A phenylalanine, flanked along its strand by an aspartate and an asparagine, lay at the centre of this site on a bacterial DUF2190 family protein. The binder was a nanobody. All structures and binding outcomes here were computed, with no experimental affinity data behind them.

Target: MASGPAKFVQEGGSIDYTPGADVLVGAVVVQADLIGITQAPIKAGQLGSIAVTGVFDFNKAVGAGSAIPAGTLTYWDAAAQNATKNAAAGANKLIGKAVKATVDADTIVRVRLQQ

Starting nanobody: QVQLQESGGGLVQAGGSLRLSCAASGSSYGFGLMGWYRQAPGKEREFVAGIQINEKPFYADSVKGRFTISRDNAKNTVYLQMNSLKPEDTAVYYCAVRLPGVVLSGGGDPDDMDYWGQGTQVTVSS

Co-folded model of the target and the binder:
């Protein structure tokens, strides 16, 4: 077991991912504090990848007070399957920052992944 | 493979009510956003009502207080209860759904919905 400095492995725009169940393209994968996006369908048990960088459009929570201004830290509410500015005391995992302002009625928010 | 089956349209007098239904199938992961749009002759298709997977509804201003959207996640079915109907509500009503997850970029469809129904005619007479 080496104790030296970190070794470069890859650029890290995407990382390996083997799901336990079939996943669709565009699935939001939560691995503890890491958010990744599938770029293709992946069958259970098959090696695939998830994007951990990039700008994506997420389904957004709607309603009063739900607008997400540009630059706002934006979180994934896995139960509602929506992006929100509400961290819910850590229950919602950080996606990154919204790159365009939204209003309460918007159903989509564009977010740059930044973990 | 996704299929949307709409029902419940028809002719009704002003002040009357109709209930539209749309059964969605073909996704083992279910559906995220489900909604209703309408298109009157000679006009652009417009949003009517939507409902998120957690059953949180939202409405166009023109139908608030008169229409109620709901969904049954076990049946993947979305409903639109239309009360106090007016002649200006006359249109073809379309069911539309979005799959769960991120919204795939580059969609040619209005409002980035993934699948659309064939439409059901609602006619409100005076």
């Amino acid at each position: 077991m080496a104790s030296g400095p970190a070794k470069f492995v890859q650029e890290g725009g995407s990382i390996d991912y083997t799901p336990g169940a079939d996943v669709l393209v565009g699935a939001v994968v939560v691995q503890a504090d890491l958010i990744g996006i599938t770029q293709a369908p992946i069958k259970a048990g098959q090696l695939g990848s998830i994007a951990v960088t990039g700008v994506f459009d997420f389904n957004k929570a709607v309603g009063a007070g739900s607008a997400i201004p540009a630059g706002t830290l934006t979180y994934w509410d896995a139960a509602a399957q929506n992006a929100t500015k509400n961290a819910a005391a850590g229950a919602n995992k950080l996606i990154g920052k919204a790159v365009k302002a939204t209003v309460d009625a918007d159903t989509i928010v564009r977010v740059r992944l930044q973990q | 493979q996704v299929q949307l089956q709409e029902s419940g349209g028809g002719l009704v007098q002003a002040g009357g009510s109709l209930r539209l239904s749309c059964a969605a199938s073909g996704s083992s992961y279910g559906f995220g956003l489900m909604g209703w749009y309408r298109q009157a002759p000679g006009k652009e298709r417009e949003f009517v009502a939507g409902i998120q997977i957690n059953e949180k509804p939202f409405y166009a201003d023109s139908v608030k207080g008169r229409f109620t959207i709901s969904r049954d996640n076990a049946k993947n079915t979305v409903y639109l209860q239309m009360n106090s109907l007016k002649p200006e509500d006359t249109a073809v009503y379309y069911c539309a759904v979005r799959l769960p997850g991120v919204v795939l970029s580059g969609g040619g469809d209005p409002d980035d919905m993934d699948y659309w129904g064939q439409g059901t005619q609602v006619t409100v007479s005076s």

Numbering runs sequentially along each chain, not by an antibody scheme. The nanobody's CDR3 ran along the target's Asp57, Phe58 and Asn59, while CDR1 and CDR2 reached the surrounding loops. Each design was made from, and compared with, the best one so far, called the template.

With valine 103 to alanine, predicted binding weakened relative to the template. No reliable pose emerged. The CDR3 valine had paired backbones with target Asp57 and packed against Asp57, Phe58, Asn59 and Ile108, a surface that alanine was probably too small to cover.

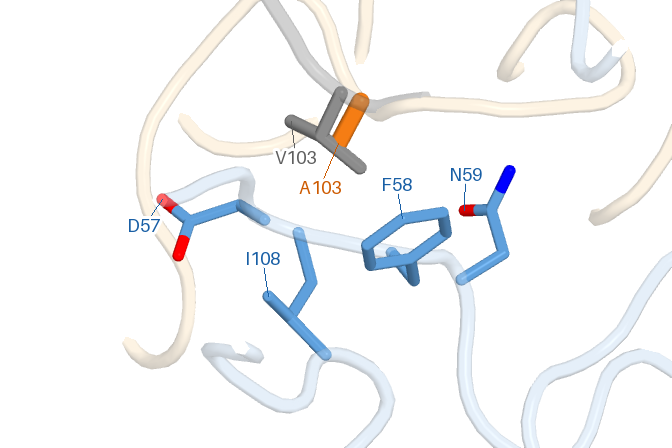
Valine 103 to alanine near target Asp57, Phe58, Asn59 and Ile108, with the old side chain gray, the new one orange and target residues blue. In every panel, a dashed line is a polar contact in that particular model; the text goes by what most predictions agree on, which may be fewer bonds.

The outcome of glycine 101 to proline with valine 103 to proline was a large predicted loss of binding. The pose became uncertain. Both original residues had made backbone hydrogen bonds, to target Asn59 and Asp57 respectively. Proline lacks an amide hydrogen and stiffens the chain, so either replacement could have disrupted that pairing.

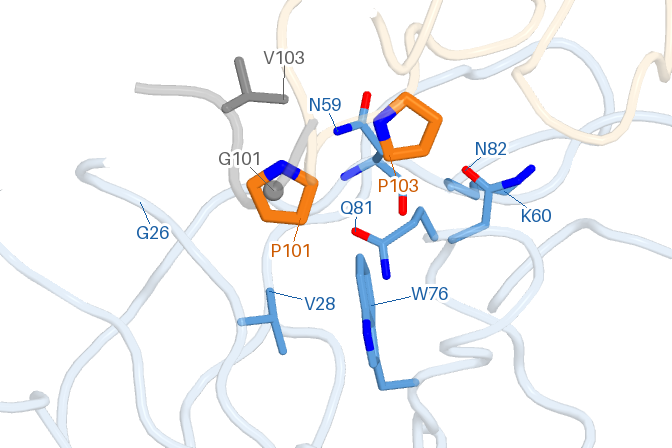
Glycine 101 and valine 103 to proline, overlaid on the template's pose near target Gly26, Asn59 and Gln81.

The binder bearing tyrosine 29 to valine and glutamine 52 to methionine underperformed the template in the predictions. In CDR1, Tyr29 had hydrogen-bonded to the target backbone at Asp22 and Val23; valine only grazed Leu24. In CDR2, Gln52 had bonded to the target's Lys60 backbone and Asn82; methionine hardly reached them. Both replacements removed polar groups, and contacts from binder Asn54, Lys56 and Asp112 also disappeared.

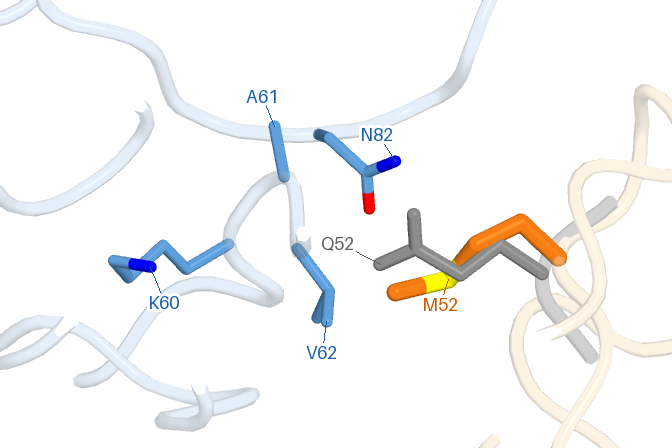
Glutamine 52 to methionine near target Lys60, Val62 and Asn82.

Next came tyrosine 29 to histidine with isoleucine 53 to arginine, and predicted affinity improved. Histidine kept a ring against target Asp22 to Leu24 and the bond to Asp22, though not to Val23. Arg53 packed against target Gln81, whereas isoleucine had also touched Ala80. These contacts did not explain the gain. The pair became the template.

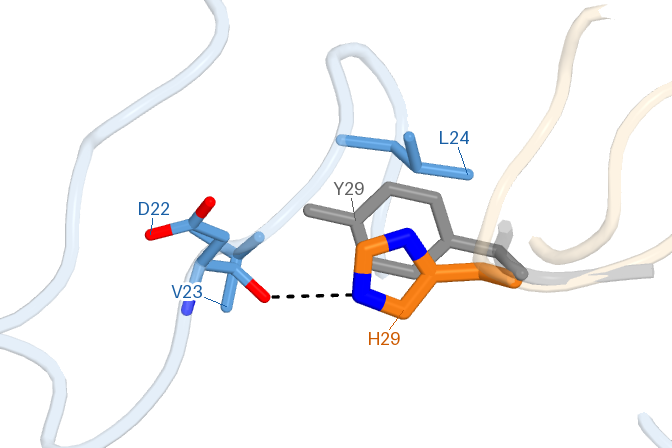
Tyrosine 29 to histidine near target Asp22, Val23 and Leu24.

As for asparagine 54 to aspartate with valine 103 to leucine, the binder was predicted to bind far worse. Its placement was unresolved. Asn54 had rested on target Ala80, where a charge may have been unwelcome. Alternatively, with alanine also disfavored, position 103 may have needed valine's compact, branched shape.

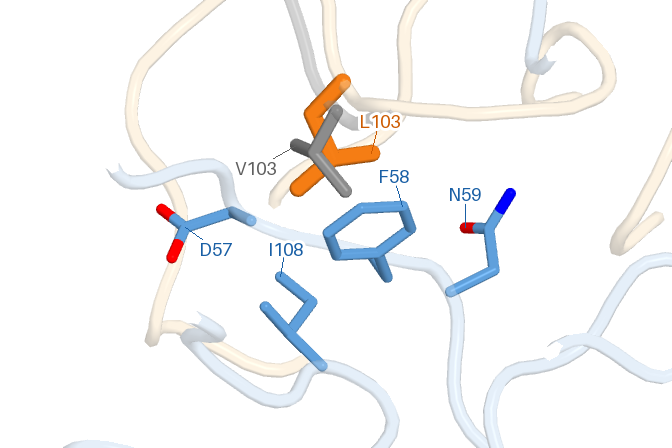
Valine 103 to leucine near target Asp57, Phe58, Asn59 and Ile108.

Arginine 53 back to isoleucine, with phenylalanine 58 to tyrosine, weakened predicted binding. Ile53 regained target Ala80, and Tyr58 covered target Val62 and Thr107 as phenylalanine had, with no new hydrogen bond. Binder Asp112 lost touch with target Ile108. The result was consistent with a preference for Arg53, but the added hydroxyl could equally have been responsible.

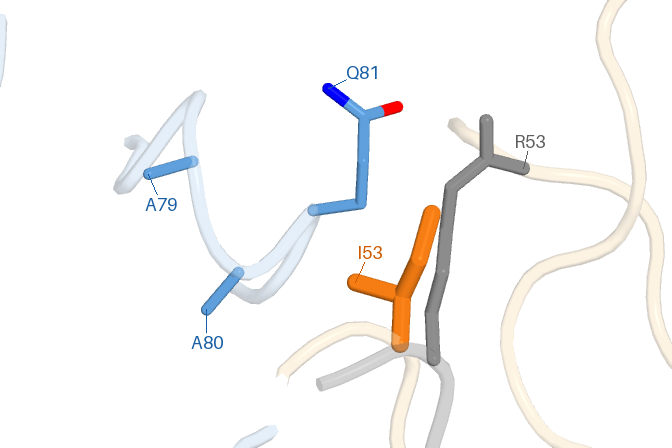
Arginine 53 to isoleucine near target Ala79, Ala80 and Gln81.

The outcome of arginine 98 to glutamine with proline 100 to methionine was a steep fall in predicted binding. No dependable pose remained. Arg98 had hydrogen-bonded to target Asn59 and Thr107 and lain against Ile108, while Pro100 touched Gln81. Glutamine may have been too short for that network, or methionine may have loosened CDR3.

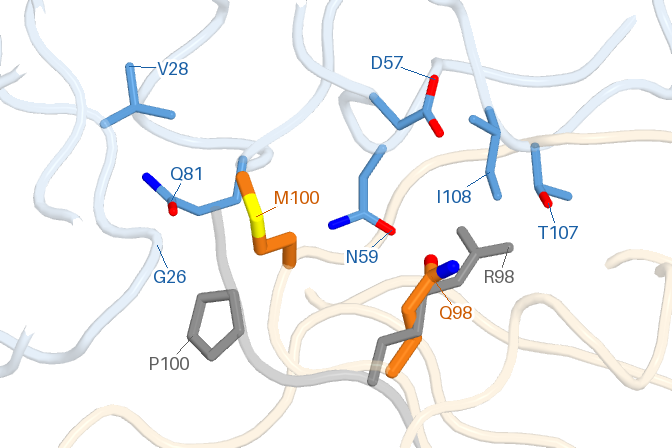
Arginine 98 to glutamine and proline 100 to methionine, overlaid on the template's pose near target Asn59, Gln81 and Thr107.

The binder bearing arginine 98 to leucine and leucine 104 to glutamate fell far below the template in the predictions. It found no settled position. Leucine could not supply arginine's side-chain hydrogen bonds, and glutamate put a charge where Leu104 had met the target's nonpolar Val25. Either mismatch might have sufficed.

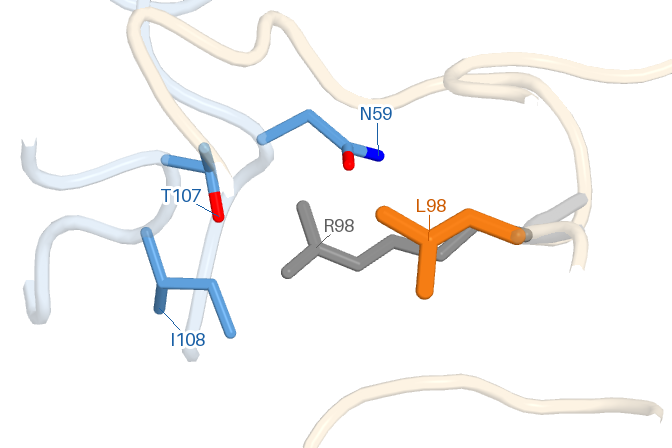
Arginine 98 to leucine, overlaid on the template's pose near target Asn59, Thr107 and Ile108.

With proline 100 to serine and glycine 101 to alanine, predicted affinity worsened sharply. The complex could not be placed reliably. In the template, Gly101 bonded through its backbone to target Asn59 and Gln81. Even a methyl group may have crowded that approach, although losing proline's rigidity was another possible cause.

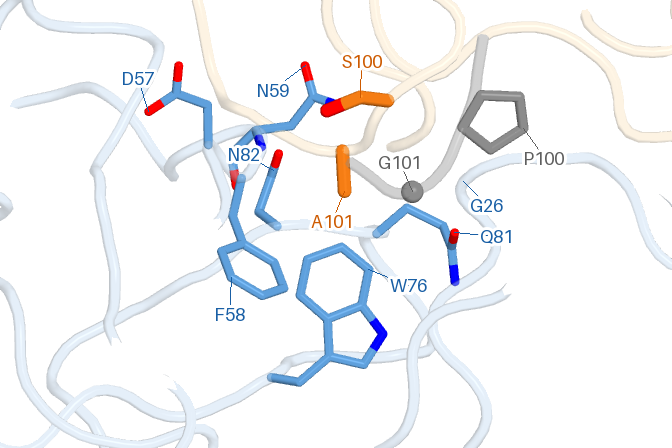
Proline 100 to serine and glycine 101 to alanine, overlaid on the template's pose near target Asn59, Trp76 and Gln81.

As for arginine 98 to valine with valine 102 to histidine, modelled binding ended up much worse. Again the pose was uncertain. Val102 had paired backbones with target Gly26 and nestled against Ile37, Phe56 and Phe58. A polar ring probably suited that hydrophobic patch poorly, but Arg98's hydrogen bonds were removed too.

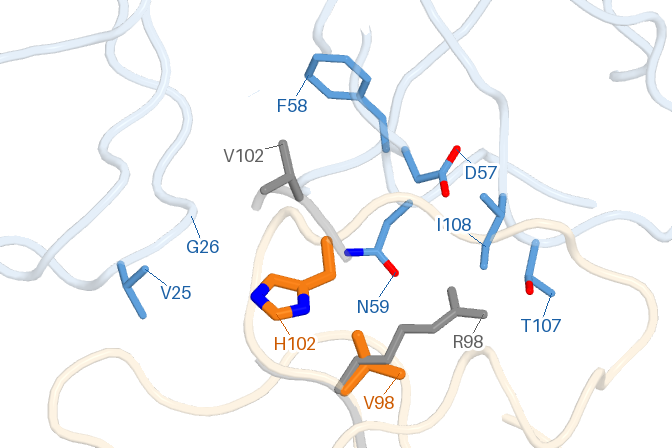
Arginine 98 to valine and valine 102 to histidine, overlaid on the template's pose near target Gly26, Phe58, Asn59 and Thr107.

Valine 102 to isoleucine with glycine 106 to arginine improved predicted binding. Isoleucine kept all of valine's partners, and its extra carbon plausibly filled the patch better. Position 106 had no persistent target contact before or after, though an indirect contribution remained possible. Binder Lys56 lost its bond to target Val62. Both replacements entered the template.

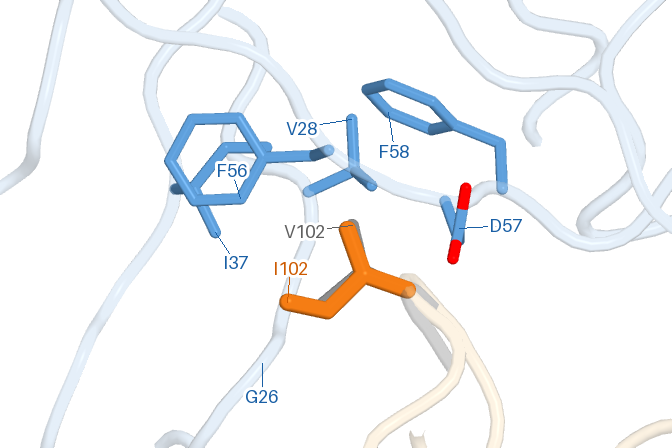
Valine 102 to isoleucine near target Gly26, Ile37, Phe56 and Phe58.

The outcome of glycine 101 to asparagine with isoleucine 102 back to valine was a large loss of predicted binding. No trustworthy pose was found. Since Val102 had supported well-defined poses earlier, asparagine was the likelier cause, perhaps obstructing the backbone's approach to target Asn59 and Gln81.

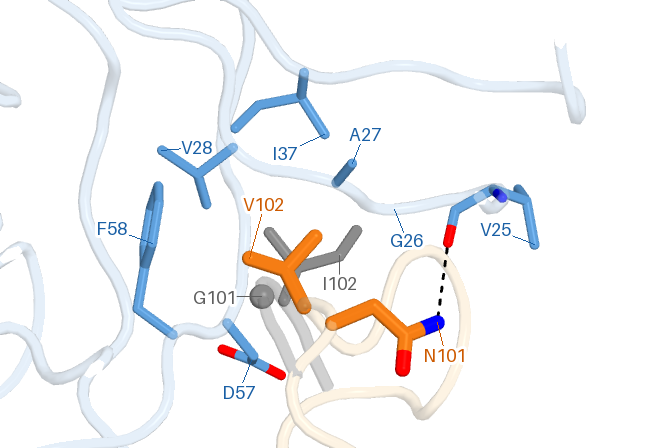
Glycine 101 to asparagine and isoleucine 102 to valine near target Gly26, Ile37 and Phe58.

The binder bearing aspartate 112 to arginine outperformed the template in the predictions. This CDR3 position still packed against target Ile108, but now also formed a salt bridge with Asp57. That attraction apparently outweighed the nearby positive charge of target Arg110. This design became the template.

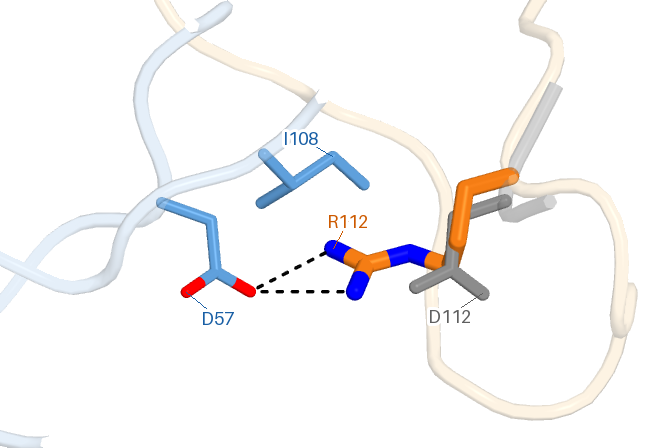
Aspartate 112 to arginine near target Asp57 and Ile108.

After glutamine 52 to glutamate, predicted affinity worsened. Glutamine had bonded to the target backbone at Lys60 and Val62. Glutamate kept the Val62 bond and gained one to Asn82, but lost the Lys60 bond and its packing on Ala61 and Val62, while other contacts shifted. Like methionine earlier, it lacked the amide donor that a backbone carbonyl would probably favor.

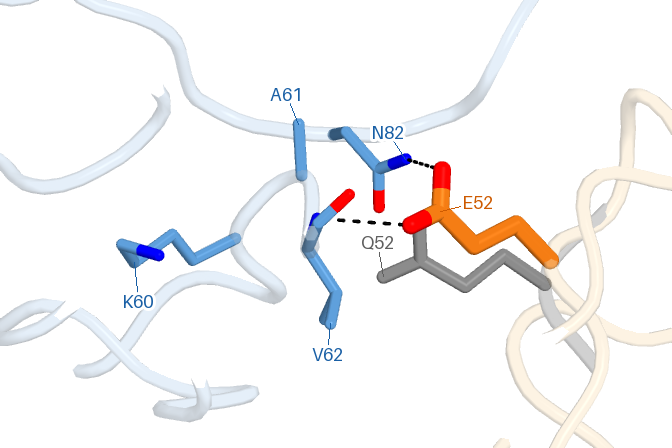
Glutamine 52 to glutamate near target Lys60, Ala61, Val62 and Asn82.

As for leucine 33 to valine, the binder was expected to bind worse. The CDR1 leucine had rested on target Thr107, whereas valine merely brushed Asn59. The shorter side chain presumably could not span the gap, despite an added contact between binder Val103 and target Phe58.

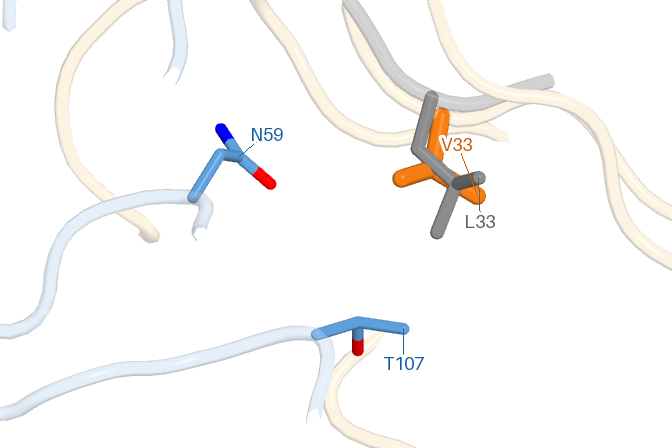
Leucine 33 to valine near target Asn59 and Thr107.

Arginine 53 to glycine with phenylalanine 58 to arginine greatly weakened predicted binding. Neither new residue held on to the target, leaving position 53 off Ala80 and Gln81 and position 58 off Val62 and Thr107. Binder His29 and Leu33 also lost contacts while others appeared, suggesting that the nanobody shifted without this CDR2 packing.

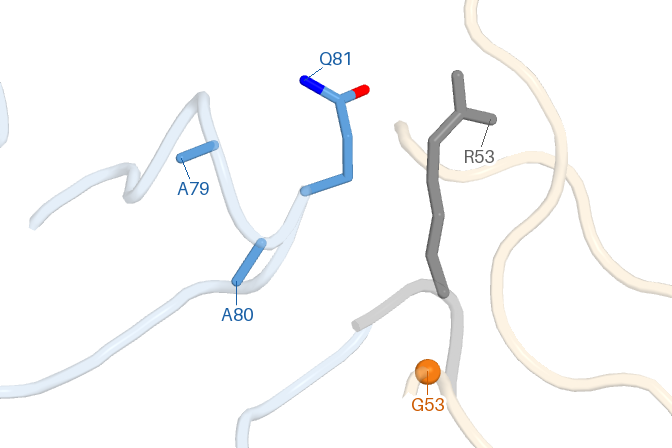
Arginine 53 to glycine near target Ala79, Ala80 and Gln81.

The outcome of asparagine 54 to isoleucine was no real change in predicted binding. Both side chains packed against target Ala80, so the amide seemed dispensable there. The template was retained.

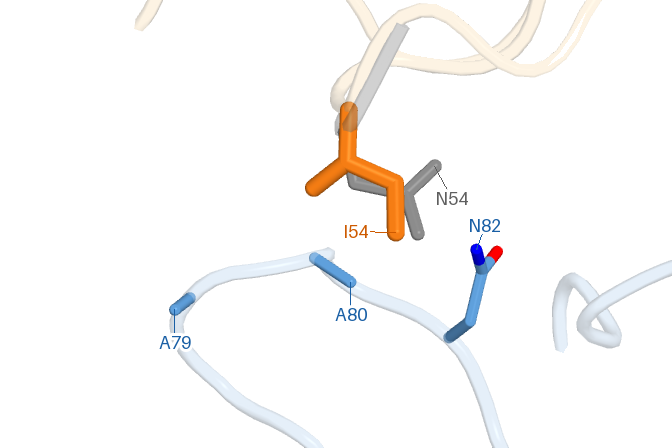
Asparagine 54 to isoleucine near target Ala79, Ala80 and Asn82.

The best design carried His29, Arg53, Ile102, Arg106 and Arg112. It had a confidently modelled interface and was predicted to bind far better than the starting nanobody.

Final nanobody: QVQLQESGGGLVQAGGSLRLSCAASGSSHGFGLMGWYRQAPGKEREFVAGIQRNEKPFYADSVKGRFTISRDNAKNTVYLQMNSLKPEDTAVYYCAVRLPGIVLSRGGDPDRMDYWGQGTQVTVSS

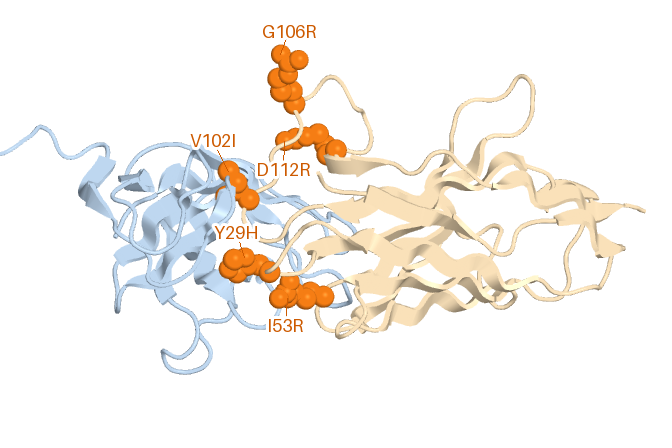
The final complex, with the target pale blue, the binder pale orange and side chains differing from the start as orange spheres.

Above all, the predictions favored a CDR3 whose backbone bonded to target Gly26, Asp57 and Asn59. That meant glycine at binder position 101, a branched hydrophobic residue at 102 against target Ile37, Phe56 and Phe58, and valine at 103, with Pro100 and Leu104 alongside. Binder Arg98 supplied hydrogen bonds to target Asn59 and Thr107, and Arg112 complemented target Asp57. Around this core, the favored binder residues were a hydrogen-bonding ring at 29, leucine at 33, a neutral amide at 52, and bulky Arg53 and Phe58, while 54 accepted asparagine or isoleucine.

The predictions argued against shortening Leu33 or Val103 and against glutamate at 52. Every design that replaced Arg98, Pro100 or Gly101 also fared far worse, although each carried two replacements, so the individual costs remained uncertain.